# Reshaping a nanobody interface against a UPF0250 protein

The starting design is a 122-residue nanobody that lies across the strands and a helix of its target, the UPF0250 protein HMPREF9465_00657 from Betaproteobacteria. All structures and outcomes here come from prediction, and none has been measured.

Target sequence: MNDNSKPQPDDLTPVMVFPMLNFPIKIMGLNQPEFPVAISELASGHFADFDKGTMTTALSKTGKYLALSIMVNAQSQEQLDNFYRALTAHPMVKVAL

Starting design: QVQLQESGGGLVQAGGSLRLSCAAAGRTFIIDDVGWFRQAPGKEREFVGTMDVDPGLTYYADSVKGRFIISRDNAKNTVYLQMNSLKPEDTAVYYCAAALTDRDTDEEEFYWGQGTQVTVSS

Structure prediction before any mutation:
């Protein structure tokens, strides 16, 4: 299997291999028109080939929150780490998964 | 109302291991996607790792890669964070967040847990 830096010892769990094409990310925030725009712009800044057409939206039951789903092509650990760091710090983002 | 609850935090020596649990409240919920996050005193919240449960795709922050492992139980209502080779810099409050699907309605909602403290002593 893998050395001490590996994520799993004997593997039924997928290892992280880059590039990760069509990597799905779910992002939830308050339902406001600026939110999908801000996330789309953020994703475009991190992934040069980001396709805004991959974004889908769903309202929470109460309509208070908006869940966004996007697909990104992550070329490296650093690129995806940077994007998750940006999402986690973003004032409009309640959770990114 | 709390829909997601972390447990398993505590005090552990550097080099040790700890397993955190994140359980969905209510027997109709399935955890579809989970993320683990942490926040150390005086620092911003930090992404730790995610699991997209179908098909089991995982991603880990570089700082924990190879040491932390996310898994899910067979009932799909509890996920785990196995933390090995712990370092003092892993000291933080750990949070899970998850997309839960209600299998009776097929509706998906996002929830945060309330956090569990992990302290790694040198």
């Amino acid at each position: 299997m893998n050395d001490n830096s590996k994520p799993q010892p004997d593997d039924l769990t997928p290892v992280m291999v880059f590039p990760m094409l069509n990597f799905p990310i779910k992002i939830m925030g308050l339902n406001q028109p600026e939110f999908p725009v801000a996330i789309s712009e953020l994703a475009s800044g991190h992934f040069a080939d980001f396709d805004k057409g991959t974004m889908t939206t769903a309202l929470s039951k109460t309509g208070k929150y908006l869940a966004l789903s996007i697909m990104v092509n992550a070329q490296s650990q650093e690129q995806l780490d940077n994007f998750y760091r940006a999402l986690t710090a973003h004032p409009m983002v309640k959770v990114a998964l | 109302q709390v829909q997601l609850q972390e447990s398993g935090g505590g005090l552990v020596q550097a080099g040790g291991s700890l397993r955190l649990s994140c359980a969905a409240a209510g027997r109709t919920f399935i955890i579809d996607d989970v993320g683990w996050f942490r926040q150390a005193p005086g620092k911003e919240r930090e992404f730790v790792g995610t699991m997209d449960v179908d098909p089991g795709l995982t991603y880990y922050a570089d700082s924990v890669k190879g040491r932390f492992i996310i898994s899910r139980d067979n009932a799909k209502n509890t996920v785990y964070l196995q933390m090995n080779s712990l370092k003092p810099e892993d000291t933080a409050v750990y949070y899970c967040a998850a997309a839960l699907t209600d299998r009776d309605t097929d509706e998906e909602e996002f929830y945060w847990g309330q956090g569990t403290q992990v302290t790694v002593s040198s």

Residues are numbered sequentially along each chain, not by an antibody scheme. The binder's CDR2 sets Y59 among target M16, F23, L80, D81 and Y84. Its CDR3 rests F110 on the target's strands, while acidic binder residues pair with target K26 and K61. Framework residues F37, F47 and W112 cover target Y84, V95 and L97 between them.

Mutations always refer to the binder. Each variant is compared with its parent, the best design so far.

## 1. T58K/A98P

T58 grazes target P14, M16 and M20, and A98 grazes target L97. The variant scores far below the parent and has no reliable pose. Proline may distort the base of CDR3, though the lysine could also be responsible.

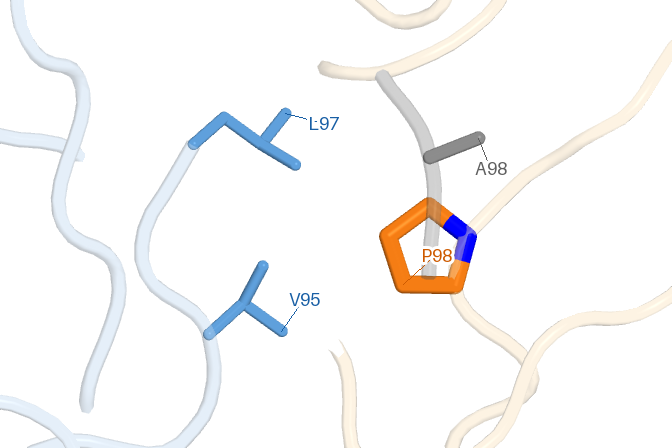
A98P is shown near target V95 and L97, with the old side chain gray, the new one orange and target residues blue. Here and below, any dashes link polar atoms that lie close in one sampled model; a bond that most other predictions lack is treated as absent in the text.

## 2. T50R/A99L/F110I

T50 rests on target Y84 and L97, A99 brushes L97, and F110 covers target K26, M28, A67, V95 and L97. The predicted effect is strongly negative. The pose shifts: R50 keeps only target L97, L99 reaches M28, and I110 holds just M28 and V95. A bulky charge on a nonpolar patch and the missing aromatic ring are both plausible causes.

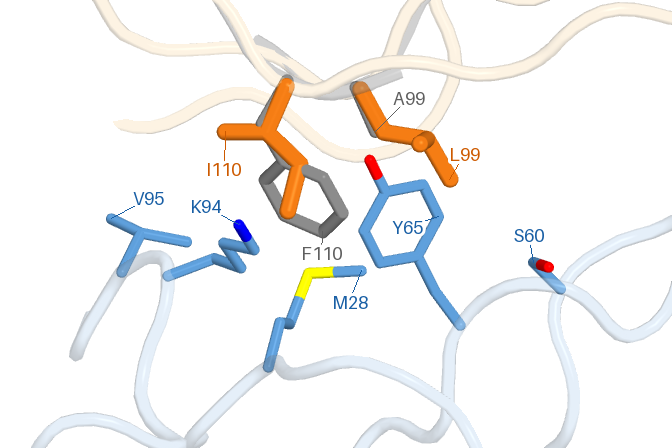
F110I and A99L appear near target M28 and V95, with the parent overlaid on the new pose.

## 3. D33Y/G56V

D33, in CDR1, lies against target K26 and L97 and forms a salt bridge with the lysine. G56 has no lasting contact. This pair scores below the parent. Y33 retains the packing without the bridge, and V56 meets target P14. Valine may strain a CDR2 turn suited to glycine, so the tyrosine need not be at fault.

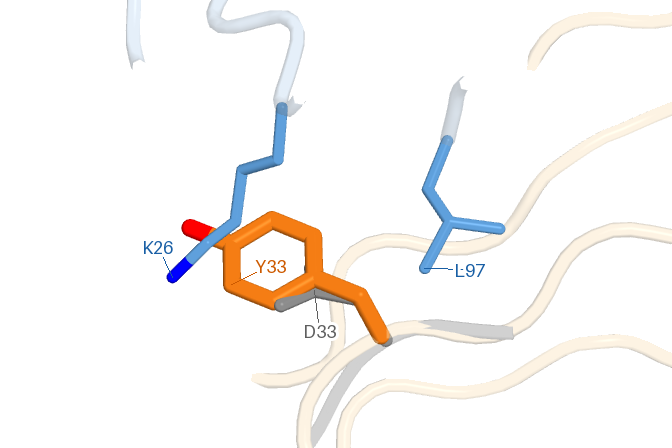
D33Y is shown beside target K26 and L97.

## 4. L57Y/T58R/Y59L

L57 touches target P24, T58 sits at the rim, and Y59 fills its pocket while hydrogen bonding to target D81. The result falls far below the parent, with no dependable placement. Leucine has neither tyrosine's reach nor its hydroxyl, which probably matters, although the enlarged neighbors may contribute.

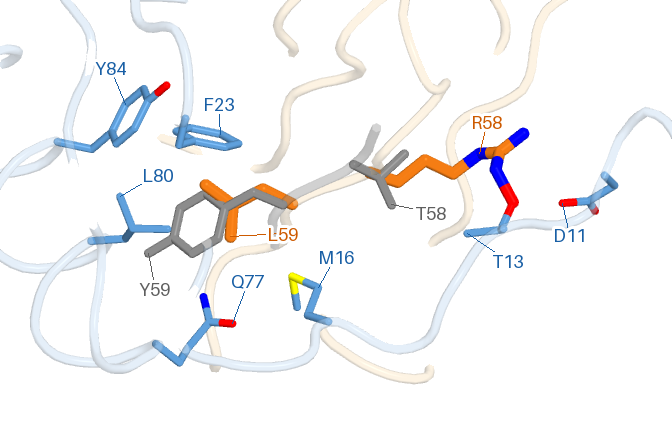
Y59L and T58R are drawn with target M16, F23, L80 and Y84.

## 5. D33Y/T50A/Y59V

D33 pairs with target K26, while T50 and Y59 both lean on target Y84. The predicted effect is large and negative, and the complex cannot be modelled with confidence. Shrinking both CDR2 side chains would be expected to leave the target's helix poorly covered.

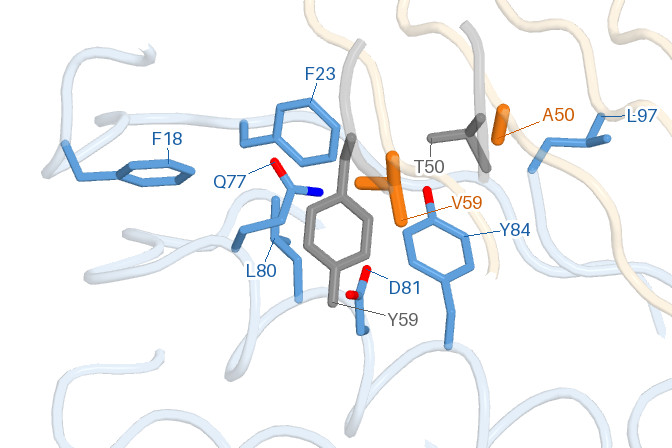
Y59V and T50A appear among target F23, D81, Y84 and L97.

## 6. T50M/A97F/E109D

T50 contacts target Y84 and L97, and binder A97 skims target V95 and L97. E109 touches target S60 and hydrogen bonds to the K61 backbone. This variant scores far below the parent. No trustworthy pose emerges, but the larger side chains at 50 and 97 may crowd the region around target L97.

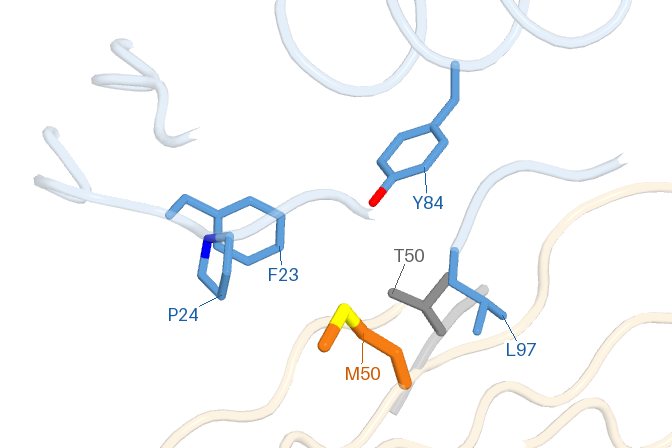
T50M is shown with target F23, P24, Y84 and L97.

## 7. Y59A/E109P/F110W

Y59 occupies the pocket beside the target's helix, E109 bonds to the target K61 backbone, and F110 covers the strands. Together the mutations have a strongly negative predicted effect, leaving the pose uncertain. Alanine would empty the pocket, proline would constrain CDR3, and tryptophan might not fit; their shares cannot be separated.

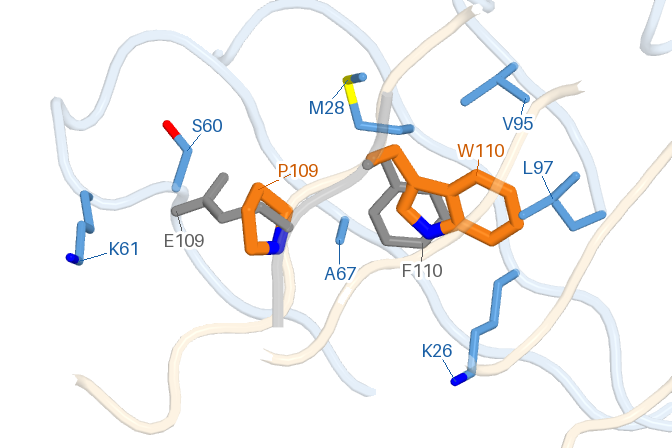
F110W and E109P are overlaid on the parent's pose near target M28, S60, K61 and V95.

## 8. D52E/T58S

Both residues make only glancing contact, D52 with target P24 and T58 with target P14, M16 and M20. The variant scores below the parent. E52 now presses against target P24, and S58 brushes only M16. These small differences do not clearly explain the decline.

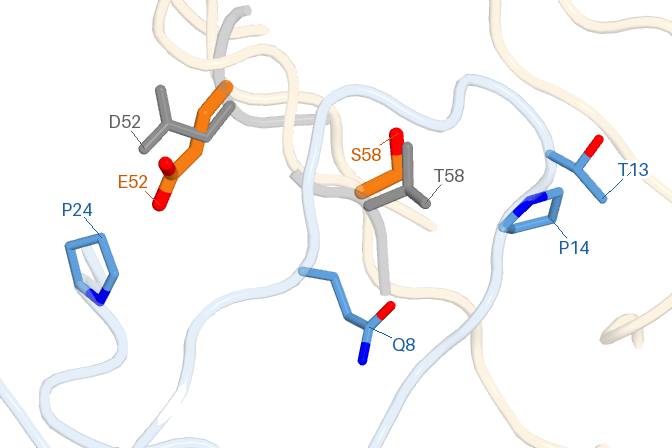
T58S and D52E are drawn near target T13, P14 and P24.

## 9. D33N/D106G

D33 has its salt bridge to target K26, whereas D106, in CDR3, makes no consistent contact. The predicted effect is positive, and this variant becomes the parent. N33 hydrogen bonds to target K26 and still lies against K26 and L97, so the charge at 33 appears dispensable. The gain might come from lower acidity or from the flexibility of G106.

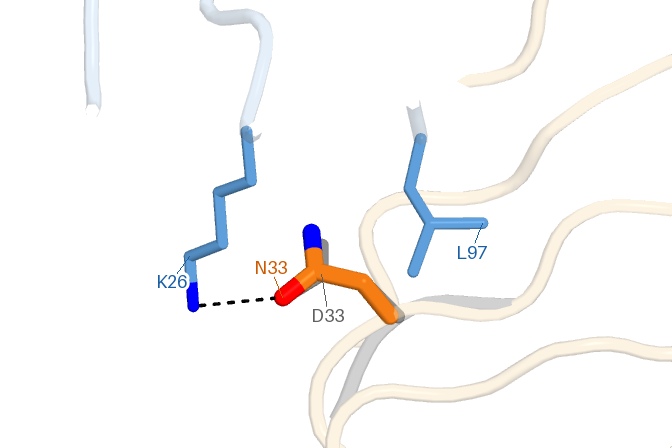
D33N is shown next to target K26 and L97.

## 10. G56N/L57F/T58G

G56 stays off the target, L57 now rests on target F23 and P24, and T58 grazes M16 and M20. The combination scores far below the parent. F57 keeps only target P24, and N56 finds no partner. In the framework, R45 leaves target T88 and D62 loses its backbone hydrogen bond to target D81, suggesting that the altered CDR2 disturbs how the binder seats.

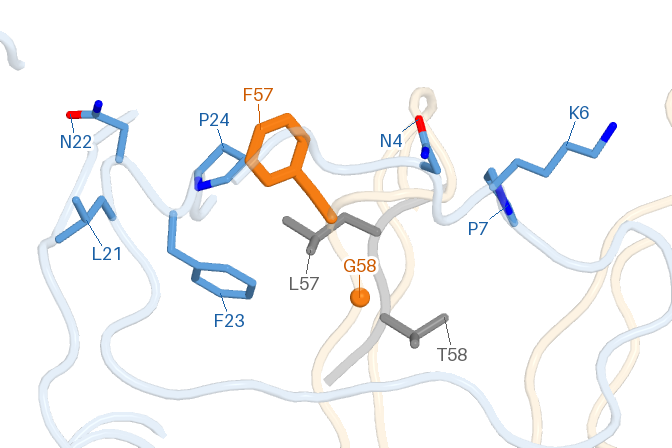
L57F and T58G appear beside target N22, F23 and P24.

## 11. N33E/G35R/Y59K

N33 hydrogen bonds to target K26, G35 just reaches target L97, and Y59 sits in its pocket. The predicted effect is sharply negative, with no credible pose. Lysine would bring charge into a largely hydrophobic site, and arginine probably lacks room where glycine stood.

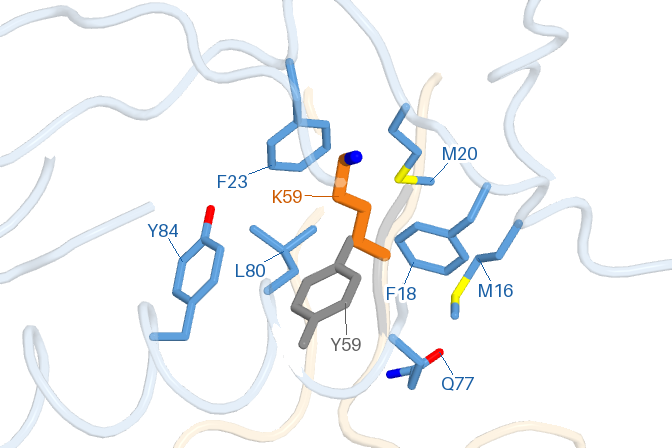
Y59K is overlaid on the parent's pose among target M16, F23, L80 and Y84.

## 12. L57I/A99I/F110E

L57 contacts target F23 and P24, A99 skims L97, and F110 spans the target's strands from K26 to L97. This variant scores below the parent. I99 spreads over target K26, M28, V95 and L97, and E110 forms a salt bridge with target K94. However, I57 loses target P24, N33 loses K26, and R45 loses T88. The new contacts may not repay these losses and the removal of the ring at 110.

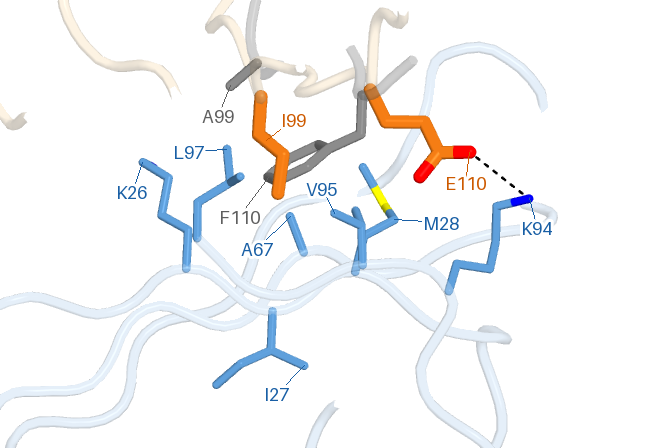
F110E and A99I are shown with target K26, M28, K94, V95 and L97.

## 13. V34M/D52N/A99I

V34 and A99 lightly touch target L97, as D52 does target P24. The variant scores above the parent and replaces it. M34 and N52 remain marginal, but I99 covers target K26, M28, V95 and L97, with F110 now alongside on target M28, Y65, K94 and V95. Binder E108 gains a backbone-to-backbone hydrogen bond with target L59, although N33 loses target K26 and F37 loses V95. Filling the hydrophobic patch while keeping the phenylalanine is the likeliest benefit, though A99I is not tested alone.

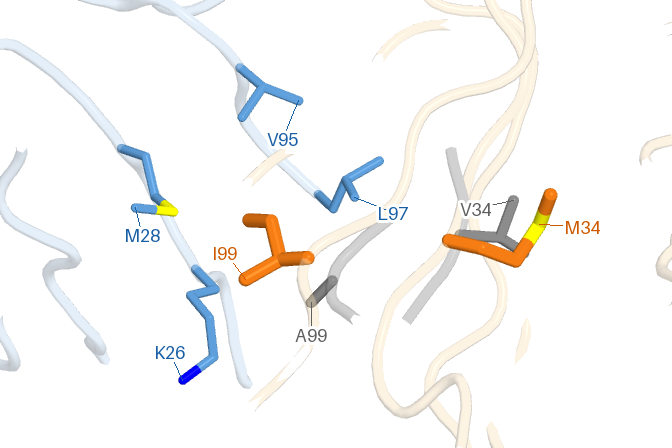
A99I and V34M are drawn with target K26, M28, V95 and L97.

## 14. I99Q/E108Y/F110V

I99 and F110 share the surface around target M28 and V95, while E108 bridges to target K26 and bonds to the L59 backbone. Here the predicted effect is strongly negative. Q99 hydrogen bonds to target K26 but leaves V95 and L97, and V110 keeps only M28. Y108 bonds to the backbone of target A58 and K61, without the salt bridge. Added hydrogen bonds seem a poor exchange for nonpolar coverage and charge pairing.

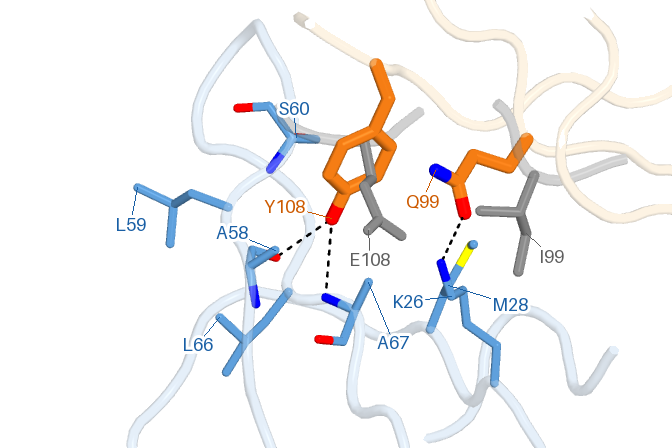
E108Y and I99Q appear near target K26, M28, A58 and L59.

## 15. N33Y/L100V/E109D

N33 now touches only target L97, L100 has no stable contact, and E109 meets target S60 and the K61 backbone. The predicted effect is positive, and all three mutations are carried forward. Y33 reaches both target K26 and L97, D109 preserves the glutamate's contacts, and V100 stays clear. Binder F37 and T50 regain target V95 and L97, respectively, and Y59 adds a hydrogen bond to the target Q77 backbone while losing its packing against D81. The ring at 33 may help by lying along the lysine's hydrocarbon stem, but its contribution is not isolated.

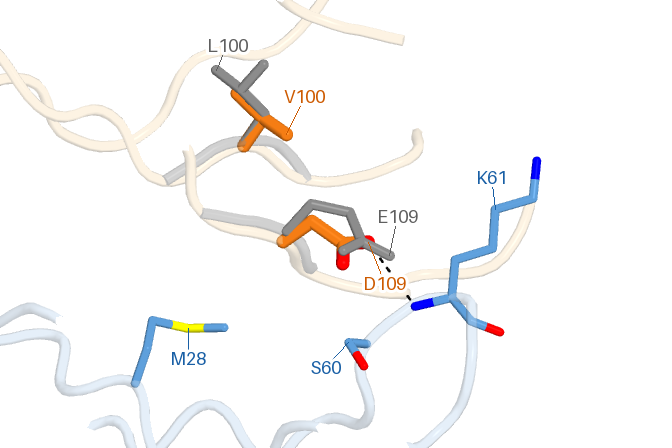
E109D and L100V are shown with target M28, S60 and K61.

## 16. G56P/I99F/F110M

G56 has no steady partner, I99 covers target K26, M28, V95 and L97, and F110 contacts target M28, Y65, K94 and V95. The variant lands far below the parent. F99 loses target V95, and M110 trades Y65 and K94 for L97. P56 makes no contact, while its neighbor L57 leaves target P24. Shape thus seems to matter beyond hydrophobicity, and proline may also distort CDR2.

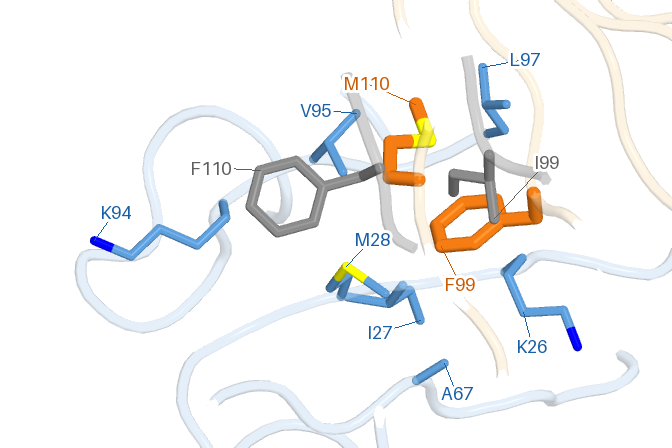
I99F and F110M are drawn against target K26, M28, V95 and L97.

## 17. Y59K/I99W/D109S

Y59 hydrogen bonds to target Q77 and D81 from its pocket, I99 sits on the strands, and D109 contacts target S60 and K61. This variant scores far below the parent and yields no convincing pose. Loss of the pocket's aromatic ring and excess bulk at 99 are both likely causes.

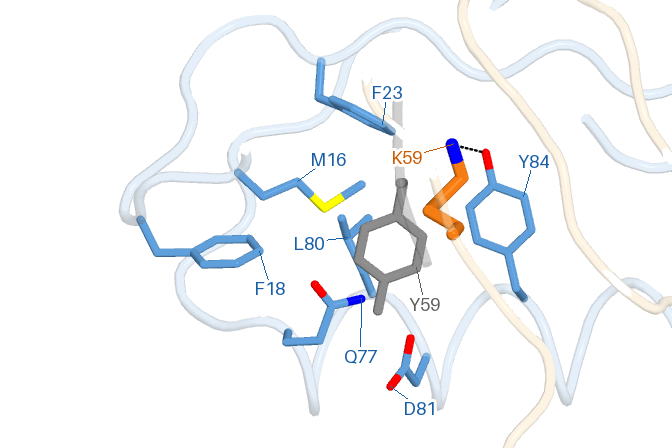
Y59K is shown among target F23, Q77, D81 and Y84.

## What the predictions favor

The best design is variant 15, which carries D33Y/V34M/D52N/A99I/L100V/D106G/E109D relative to the start. It scores far above the starting design, and its interface is predicted with confidence.

Final design: QVQLQESGGGLVQAGGSLRLSCAAAGRTFIIDYMGWFRQAPGKEREFVGTMNVDPGLTYYADSVKGRFIISRDNAKNTVYLQMNSLKPEDTAVYYCAAIVTDRDTGEEDFYWGQGTQVTVSS

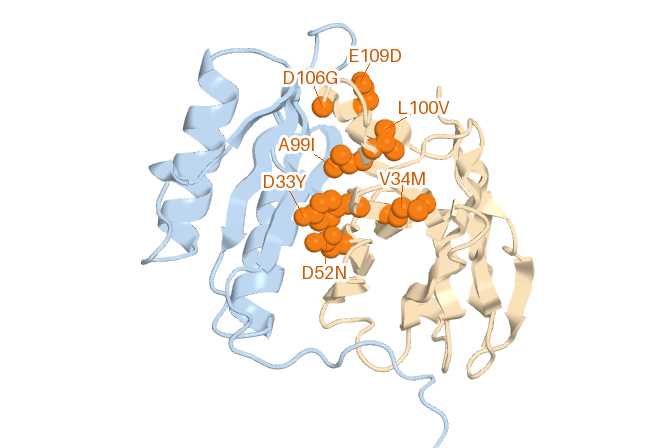
The final complex is shown with the target pale blue, the binder pale orange and the side chains that differ from the start as orange spheres.

The predictions favor a binder anchored in two places. At binder position 59 they favor tyrosine, with its ring among target M16, M20, F23, L80 and Y84 and hydrogen bonds to Q77 and D81. Every variant replacing it lacks a reliable pose, although each also carries other mutations. On the target's strands, around M28, V95 and L97, they favor a branched aliphatic residue at 99 beside phenylalanine at 110, supported by framework F37 and W112.

Around these anchors, the preferred design has a neutral residue at 33 that reaches target K26 and L97, glutamate at 108 to pair with K26, and an acidic residue at 109 bonding to the target K61 backbone. It also keeps the binder's compact T50 and its original G56, L57 and T58.

The combinations to avoid put charge into either anchor, replace F110, place a large aromatic residue at 99, or add bulk at binder positions 35, 50 and 97, close to target L97.